# Substitutions in a minibinder against a Plasmodium ovale wallikeri PIR protein

The target was a PIR superfamily protein from Plasmodium ovale wallikeri.

Target sequence: MPGESSQALEGSPQFNQCDKIIVSKTDEVKEVCKKYLKYLDNSYTIWNEVKNGYDICILMNYWIYATLTGIYGSEKTSDNIDIAFSNFQLVWDNLVIDSIKRQFYERCKPNYEMFRHKD

Starting binder sequence: MSKKERDEKLKKEIIKFFRKAAKKGKKLVKPGEEELSEKLRKIAAIHLAMLLEPKYGEPISEEVVDEALREVKMTPSLLKAVLFELQKYFKQ

Folding the sequences together gives this model.
């Protein structure tokens, strides 16, 4: 398949990690993973500029949750979301992150604990 | 409704939300504070386009949010007030 994965060195390891996700509605969940990683990669500078104001990572975790709620709808939504967050944790465990961005990625790691009491 | 008309309606709703957040968070908003630089405003537009999408139930372009940020003369403390108000929305 020409053109795919030929550039394995730049940015590809992060995107490749999301491709390892196997869950219900896996293609949509992979896209959430990739969109979030792209966001973090593009946005670490604003974290440094506004961190005194509020914890942006808490809001981004709410974004993940709300987006997954939209993907799964009414079918076993809380179980599927929990599994998706666990898969995101595995992705984070395998990322190779520049030291300058590492703290931001770790602070913004997907974490289902804040949602456990809601469902 | 055309895309342009939809974007204008959405922009107006976003501005309304920013101003509501400023009123609710006026203890946080610092008087005389400088507006976000162009670079920071564009980055904030990316953040808010993602965060506002679930609230309005549709994709929001970064340009629509950037226009809204320019119109309200967004500042760091006003952005903080907006983020706190979004947090309340998501927690309900």
């Amino acid at each position: 398949m020409p053109g795919e994965s030929s550039q394995a060195l730049e940015g590809s390891p992060q995107f490749n990690q999301c491709d390892k996700i196997i869950v219900s509605k896996t293609d949509e969940v992979k896209e959430v993973c990739k969109k979030y990683l792209k966001y973090l990669d593009n946005s670490y500078t604003i974290w440094n500029e506004v961190k005194n104001g509020y914890d942006i990572c808490i809001l981004m975790n709410y974004w993940i949750y709300a987006t997954l709620t939209g993907i799964y709808g009414s079918e076993k939504t809380s179980d599927n979301i929990d599994i998706a967050f666990s898969n995101f944790q595995l992705v984070w465990d395998n990322l190779v992150i520049d030291s300058i961005k590492r703290q931001f990625y770790e602070r913004c790691k997907p974490n289902y604990e804040m949602f456990r009491h809601k469902d | 409704m055309s895309k342009k008309e939809r974007d204008e309606k959405l922009k107006k709703e976003i501005i309304k939300f920013f101003r509501k957040a400023a009123k609710k968070g006026k203890k946080l908003v610092k008087p005389g504070e400088e507006e976000l630089s162009e670079k920071l405003r564009k980055i904030a537009a990316i953040h808010l386009a993602m965060l506002l999408e679930p609230k309005y139930g549709e994709p929001i372009s970064e340009e629509v949010v950037d226009e809204a940020l320019r119109e309200v003369k967004m500042t760091p403390s006003l952005l903080k007030a907006v983020l706190f108000e979004l947090q309340k929305y998501f927690k309900q």

All structures and changes in binding described here were computed, and none was measured.

## 1. I43->A, H47->F and Q87->Y

In the starting binder, I43 rested against target I46, H47 hydrogen-bonded to target Y39 and touched I56, and Q87 grazed target Y54, I58 and L59. With I43->A, H47->F and Q87->Y, the design ended up a much stronger predicted binder and became the incumbent, the basis for subsequent substitutions.

A43 still met target I46, F47 lay against target S43, I46 and I56, and Y87 engaged target I58. Less bulk at 43 and more at 87 may have improved the fit, although no substitution was tested alone.

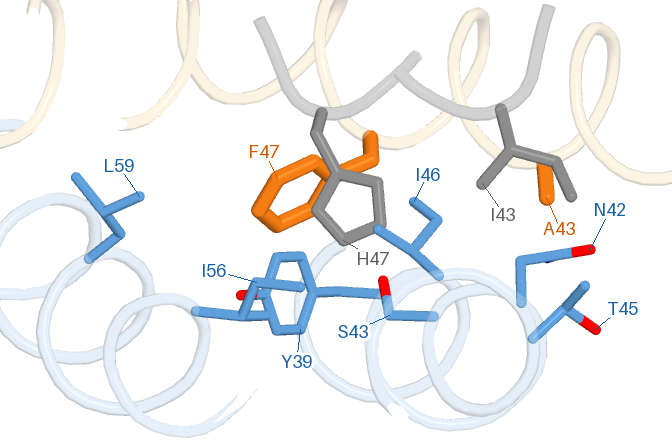
Binder H47->F and I43->A near target Y39, S43, I46 and I56, with old side chains gray, new ones orange and target residues blue. Only one of the repeated predictions is pictured each time, with dashes for its possible hydrogen bonds; some don't hold up in repeat predictions, and the text doesn't count them.

## 2. E53->Y

E53->Y replaced a binder glutamate that formed a salt bridge with target K35. The variant was predicted to bind far worse and was discarded. It could not be placed reliably on the target, so its contacts were unknown. An acid plausibly suited the lysine's surroundings better than a bulky, neutral ring.

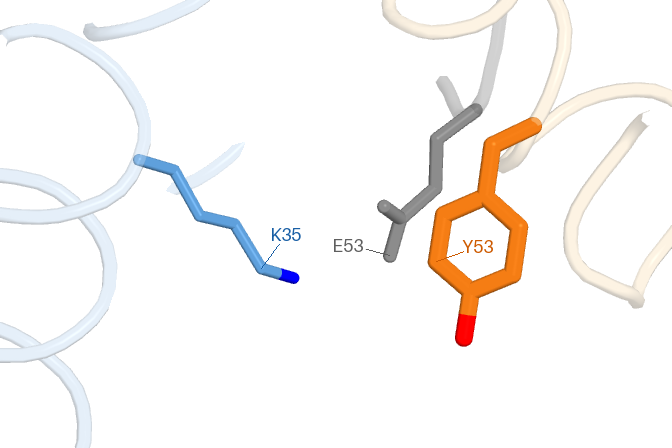
Binder E53->Y beside target K35.

## 3. F47->H, P54->V and K80->N

F47->H restored histidine where phenylalanine had touched target S43, I46 and I56. P54->V replaced a contact with target W63 and A66, and K80->N one with target V50 and N52. The design was expected to surpass the incumbent and took its place.

H47 hydrogen-bonded to target S43, while N80 met target G53 and bonded to the backbone of Y54. V54 made only glancing contacts, and binder Y87 reached target Y62. The new hydrogen bonds may have outweighed looser packing at 54.

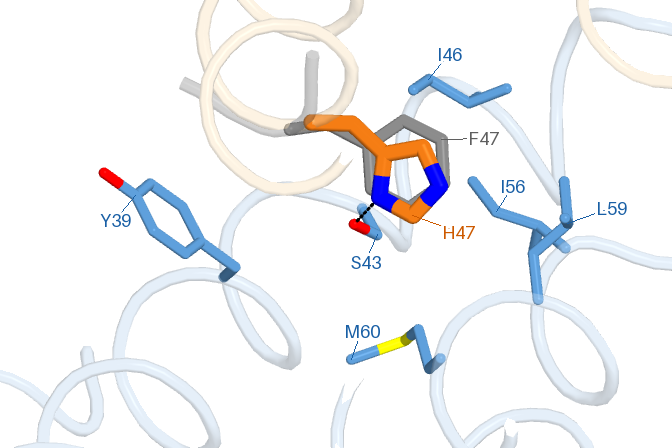
Binder F47->H among target Y39, S43, I46 and I56.

## 4. S37->D, K91->Y and Q92->L

Binder S37 had brushed target E49, K91 target Y62 and K118, and Q92 target K118. Together, S37->D, K91->Y and Q92->L seemed to diminish predicted affinity sharply, and the incumbent stood.

Y91 settled against target Y62, but D37 and L92 found no lasting partner. Binder K39 and A43 lost target T45, and L40 lost target V50. Repulsion between D37 and target E49 might have displaced this end of the binder's second helix.

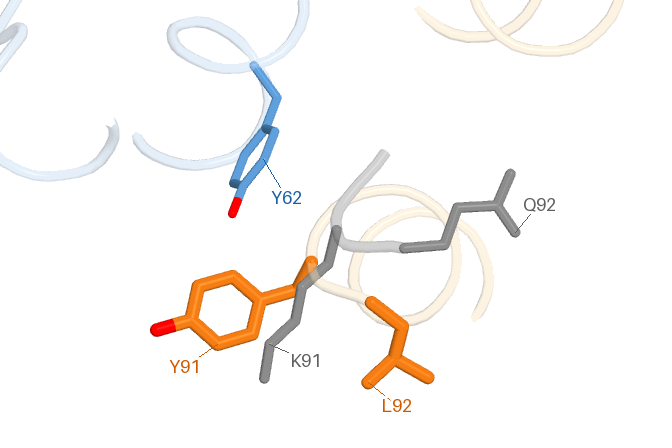
Binder K91->Y and Q92->L with target Y62.

## 5. L40->M, N80->Y and F90->L

Binder L40 had contacted target T45, I46 and V50, N80 target G53 and Y54, and F90 target Y62 and A66. Versus the incumbent, the design with L40->M, N80->Y and F90->L was the weaker predicted binder and was dropped.

M40 exchanged target V50 for E49, and L90 exchanged target A66 for W63. Y80 spread across target V50, N52, G53 and Y54 without the backbone hydrogen bond, a loss that broader packing perhaps failed to repay.

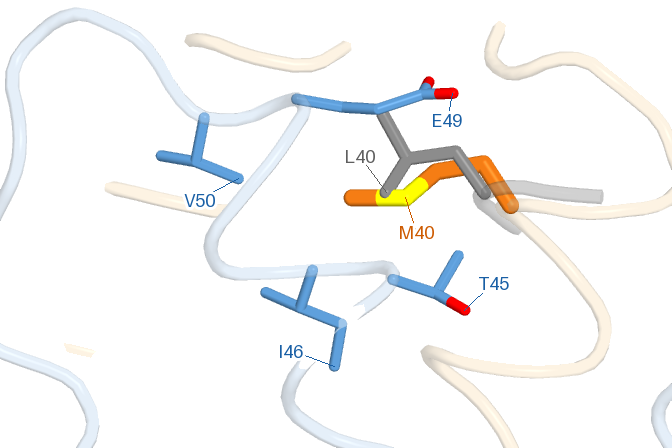
Binder L40->M near target T45, I46, E49 and V50.

## 6. A43->T, L83->Q and L86->S

Binder A43 had sat against target T45 and I46, while L83 covered target L59 and L86 skimmed it. Computed affinity following A43->T, L83->Q and L86->S turned out much lower, and the incumbent remained.

T43 met target N42 and I46. Q83 kept target L59 and bonded to the backbone of Y54, but binder L51 lost target W63. Polar groups around a leucine, or a branched residue at 43, could have been responsible.

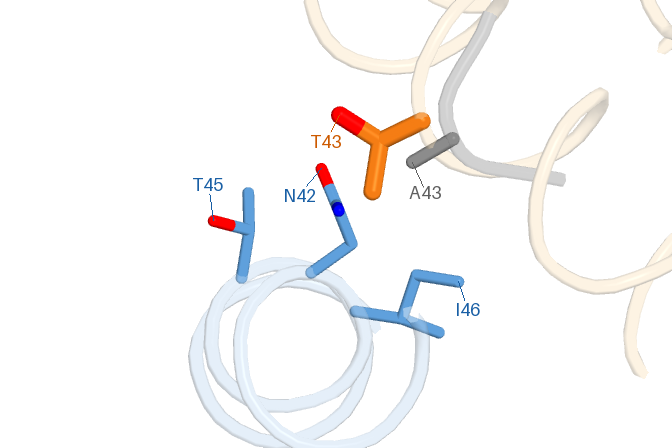
Binder A43->T against target N42, T45 and I46.

## 7. A43->M, E62->Q and F90->I

A43->M enlarged the binder residue facing target T45 and I46, E62->Q neutralized the salt-bridge partner of target K38, and F90->I removed a ring from target Y62 and A66. The result was a far weaker predicted binder, which was not kept. No dependable binding geometry emerged, leaving crowding at 43 and the lost charge pair as conjectures.

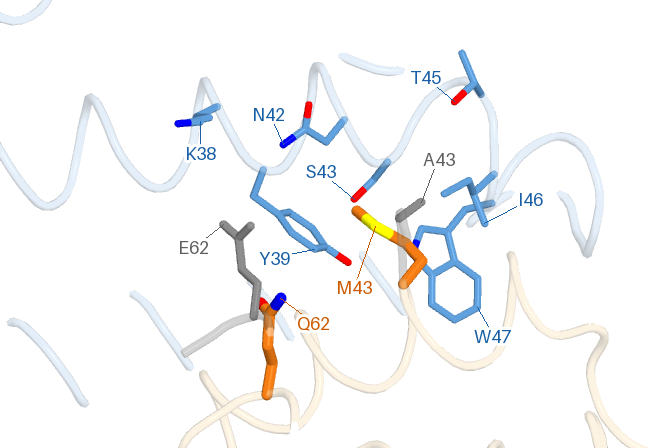
Binder A43->M and E62->Q near target K38, N42, T45 and I46.

## 8. E62->D, Y87->F and K91->V

Binder E62 had paired with target K38, Y87 had lain against target Y54, I58 and Y62, and K91 had grazed target Y62 and K118. The design carrying E62->D, Y87->F and K91->V bound much worse in the prediction and was set aside.

V91 touched target Y62, but F87 retained only target I58, and D62 had no stable contact. Aspartate preserved the charge yet was probably too short to reach the lysine.

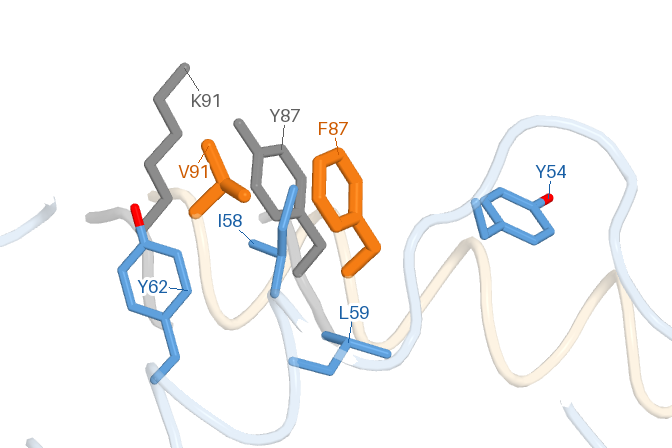
Binder Y87->F and K91->V near target Y54, I58 and Y62.

## 9. E62->A, Y87->F and Q92->R

E62->A removed the acid facing target K38, Y87->F trimmed the hydroxyl from the ring against target Y54, I58 and Y62, and Q92->R altered a marginal contact with target K118. The design was expected to fall far short of the incumbent, which stayed.

Neither A62 nor R92 engaged the target, and F87 shifted to target L59. The changes shared with design 8 cast suspicion on the missing salt bridge and hydroxyl without separating them.

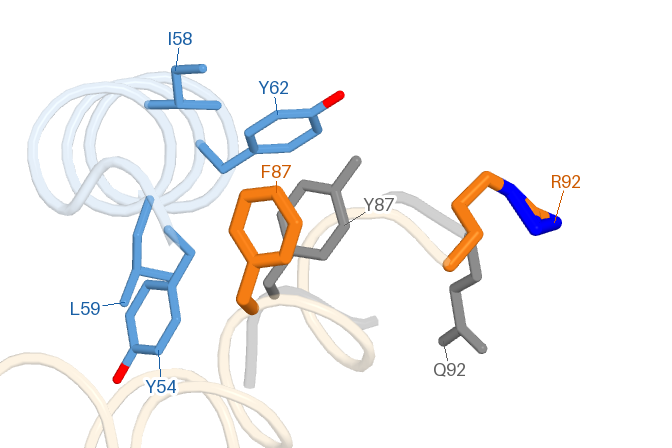
Binder Y87->F and Q92->R with target Y54, I58, L59 and Y62.

## 10. K39->M

Binder K39 had leaned on target T45 and formed a salt bridge with E49. K39->M appeared to reduce modelled affinity greatly and was rejected.

M39 made no persistent contact, and binder L40, A43 and H47 lost target V50, T45 and I46, respectively. Because methionine is similarly long but uncharged, the lysine's charge likely helped to hold this stretch of helix in place.

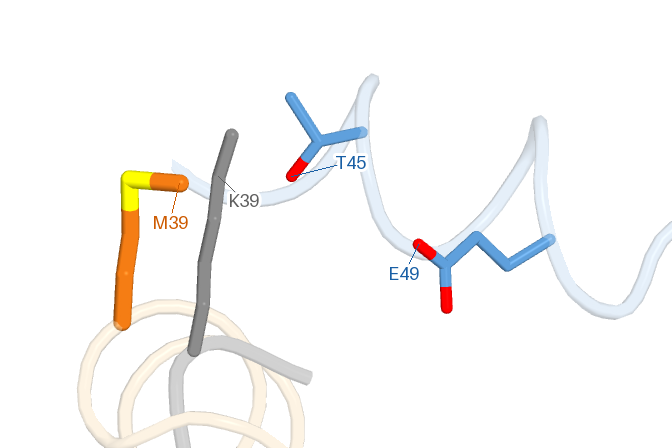
Binder K39->M beside target T45 and E49.

## 11. E53->K, E62->Q and L86->I

E53->K and E62->Q replaced the binder acids paired with target K35 and K38, while L86->I reshaped a faint contact with target L59. Against the incumbent, this was predicted to be much the weaker binder and was abandoned. Its placement was uncertain, but reversing one charge and removing another plausibly spoiled the attraction to both lysines.

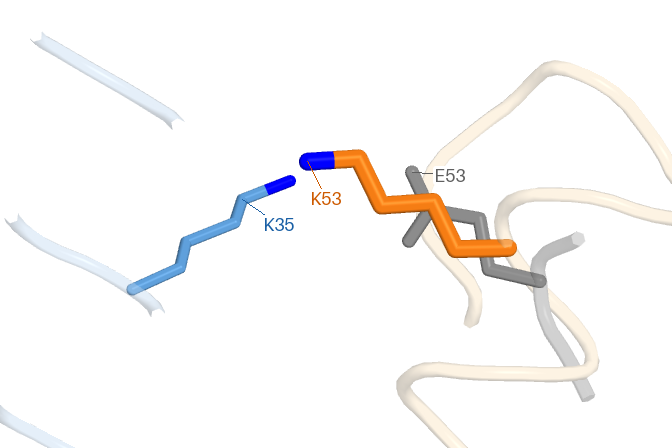
Binder E53->K near target K35, overlaid on the incumbent's pose.

## 12. L40->V, L51->Y and L79->A

Binder L40 had touched target T45, I46 and V50, L51 target L59 and W63, and L79, lightly, target V50. Predicted affinity after L40->V, L51->Y and L79->A came out lower, so the incumbent was retained.

Y51 added packing and a hydrogen bond with target Y39, but V40 met only target E49. Binder I46, N80 and L83 lost target N42, G53 and L59, respectively. Accommodating the larger ring may have loosened these other contacts.

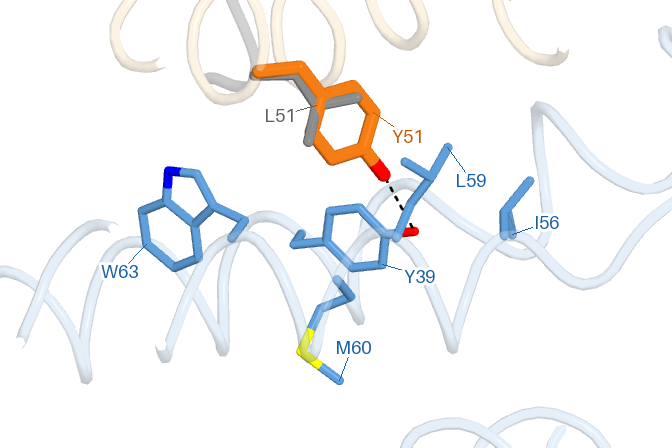
Binder L51->Y among target Y39, L59 and W63.

## 13. E53->R, N80->D and Q92->R

Binder E53 had paired with target K35, N80 had bonded to the backbone of target Y54, and Q92 had brushed target K118. Introducing E53->R, N80->D and Q92->R left a much weaker predicted binder, which was not pursued. The complex could not be modelled with confidence, although repulsion between R53 and target K35 would be consistent with design 11.

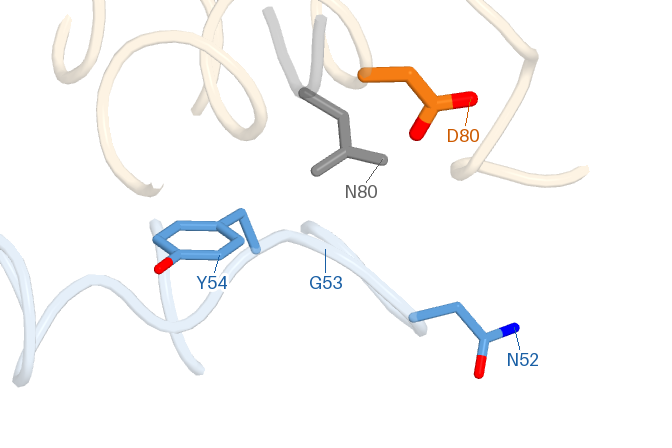
Binder N80->D near target N52, G53 and Y54, overlaid on the incumbent's pose.

## 14. L40->F, I46->L and L51->F

Binder L40 had contacted target T45, I46 and V50, the binder's own I46 target Y39 and N42, and L51 target L59 and W63. The design with L40->F, I46->L and L51->F was computed to bind far worse and was discarded.

F40 met target I46 and E49, L46 met target K38 and N42, and F51 added target M60. Binder K39 and A43 both lost target T45, suggesting that the added bulk shifted the helix.

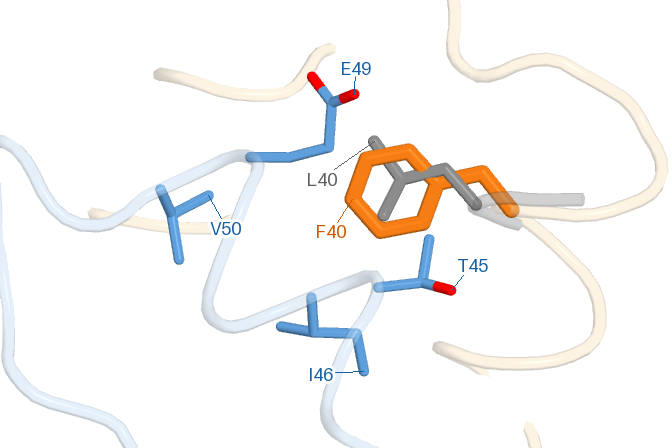
Binder L40->F near target T45, I46, E49 and V50.

## 15. I46->L, E62->D and Y87->N

Binder I46 had rested on target Y39 and N42, E62 had paired with target K38, and Y87 had covered target Y54, I58 and Y62. Given I46->L, E62->D and Y87->N, the design was expected to trail the incumbent by a wide margin and was dropped.

L46 kept only target N42, D62 again lacked a partner, and N87 scarcely reached target L59. Losing both the salt bridge and the aromatic packing was the likely cause.

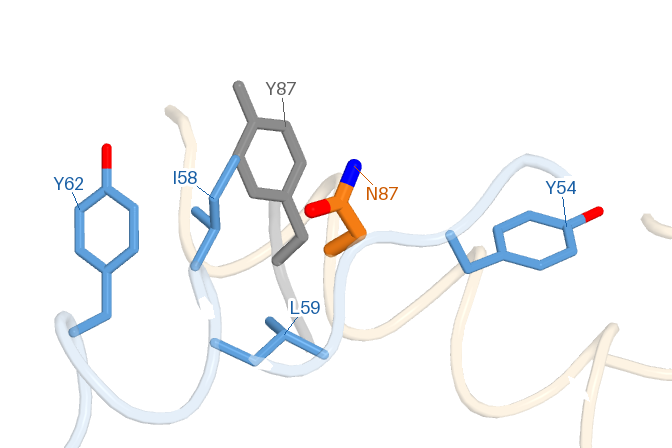
Binder Y87->N beside target Y54, I58, L59 and Y62.

## 16. A43->E, A44->L and L51->M

Binder A43 had met target T45 and I46, A44 had grazed the latter, and L51 had touched target L59 and W63. A43->E, A44->L and L51->M seemed to cut predicted affinity severely and were not adopted.

E43 hydrogen-bonded to target T45, L44 pressed on target I46, and M51 added target Y39. However, binder K39 lost target T45 and L40 lost target V50. The alanines may have permitted a close approach that larger residues obstructed.

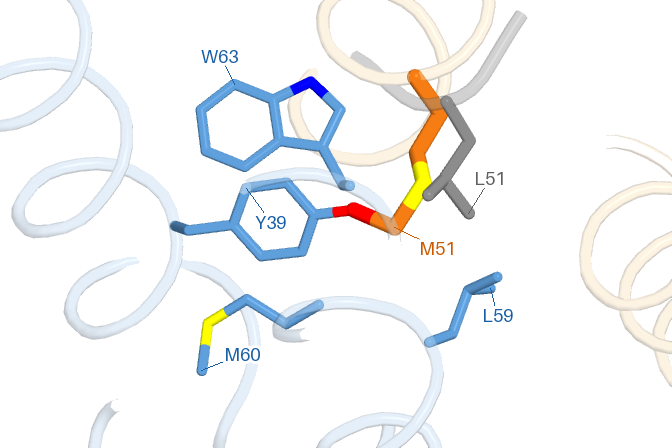
Binder L51->M among target Y39, L59, M60 and W63.

## 17. L40->G

L40->G removed the binder side chain that lay against target T45, I46 and V50. Compared with the incumbent, the variant was the stronger predicted binder and succeeded it.

G40 hardly touched the target, but binder S37 now hydrogen-bonded to target E49 through both backbone and side chain, and A43 gained target N42. Removing the leucine probably let the start of the helix settle closer. The predicted gain came even though E53 lost its salt bridge with target K35 and F90 lost target A66.

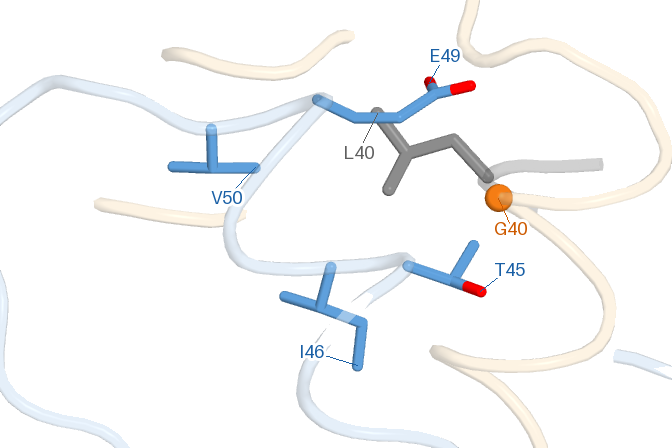
Binder L40->G near target T45, I46, E49 and V50.

## 18. K30->Y

K30->Y changed a binder loop residue that had no regular target contact. Predicted affinity turned out essentially unchanged, and the incumbent was kept. Y30 likewise found no partner, which presumably explained the tolerance.

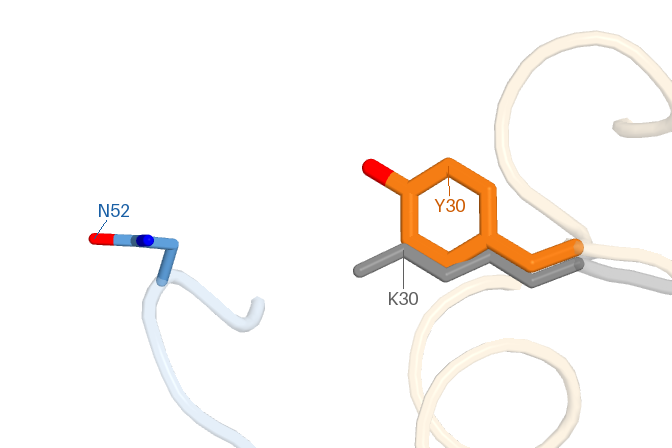
Binder K30->Y with target N52.

## 19. G40->H, A44->P and L51->R

Binder G40 had skimmed target T45 and E49, A44 had brushed target I46, and L51 had lain against target Y39 and L59. With G40->H, A44->P and L51->R, the design ended up a far weaker predicted binder and was rejected. No trustworthy complex was obtained. Renewed bulk at 40, a proline within the helix and a charge against a hydrophobic patch were all possible causes.

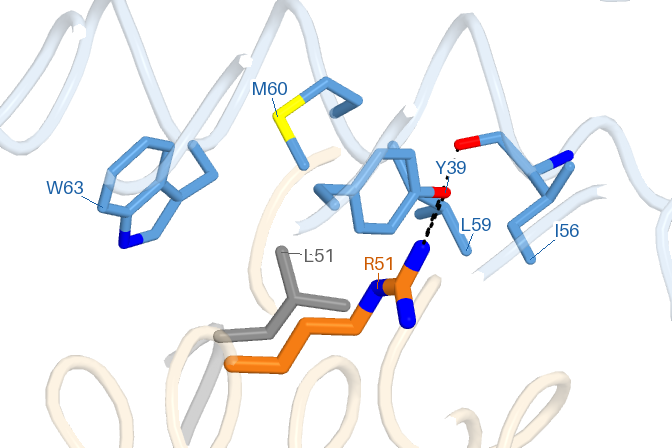
Binder L51->R among target Y39, I56, L59, M60 and W63.

## Final design and predicted preferences of the target

Design 17 was the best overall. It carried L40->G, I43->A, P54->V, K80->N and Q87->Y, had a confidently modelled interface, and was predicted to bind far better than the starting design.

Final binder sequence: MSKKERDEKLKKEIIKFFRKAAKKGKKLVKPGEEELSEKGRKAAAIHLAMLLEVKYGEPISEEVVDEALREVKMTPSLLNAVLFELYKYFKQ

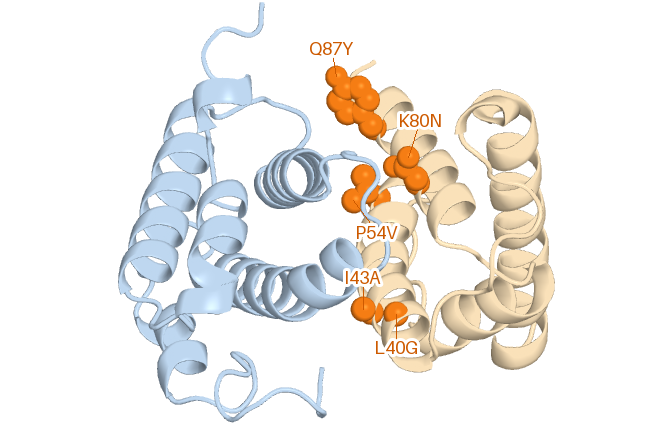
The final complex, with the target pale blue, the binder pale orange and side chains that differ from the start as orange spheres.

The predictions favored hydrophobic coverage of the target surface formed by Y39, I58, L59, Y62 and W63, supplied by binder M50, L51, L83, Y87 and F90. Leucine at 51 and tyrosine at 87 were preferred, although their replacements always came with other substitutions. Opposite target T45 and I46, small residues were favored: glycine at 40 and, on less direct evidence, alanine at 43 and 44.

The favored polar contacts were hydrogen bonds from binder H47 to target Y39 and S43 and from S37 to target E49, with a full-length glutamate at 62 reaching target K38. Lysine at binder position 39 mattered when tested alone, though its salt-bridge partner later changed from target E49 to E4. Glutamate remained the best-supported choice at 53, despite lacking its salt bridge in the final complex.

The predictions argued against bulk at binder positions 40, 43 and 44, removal of the charges at 39, 53 and 62, and polar replacements for the leucines facing target L59. Added contacts alone were a poor guide, since several designs gained them locally while losing others and falling in predicted affinity.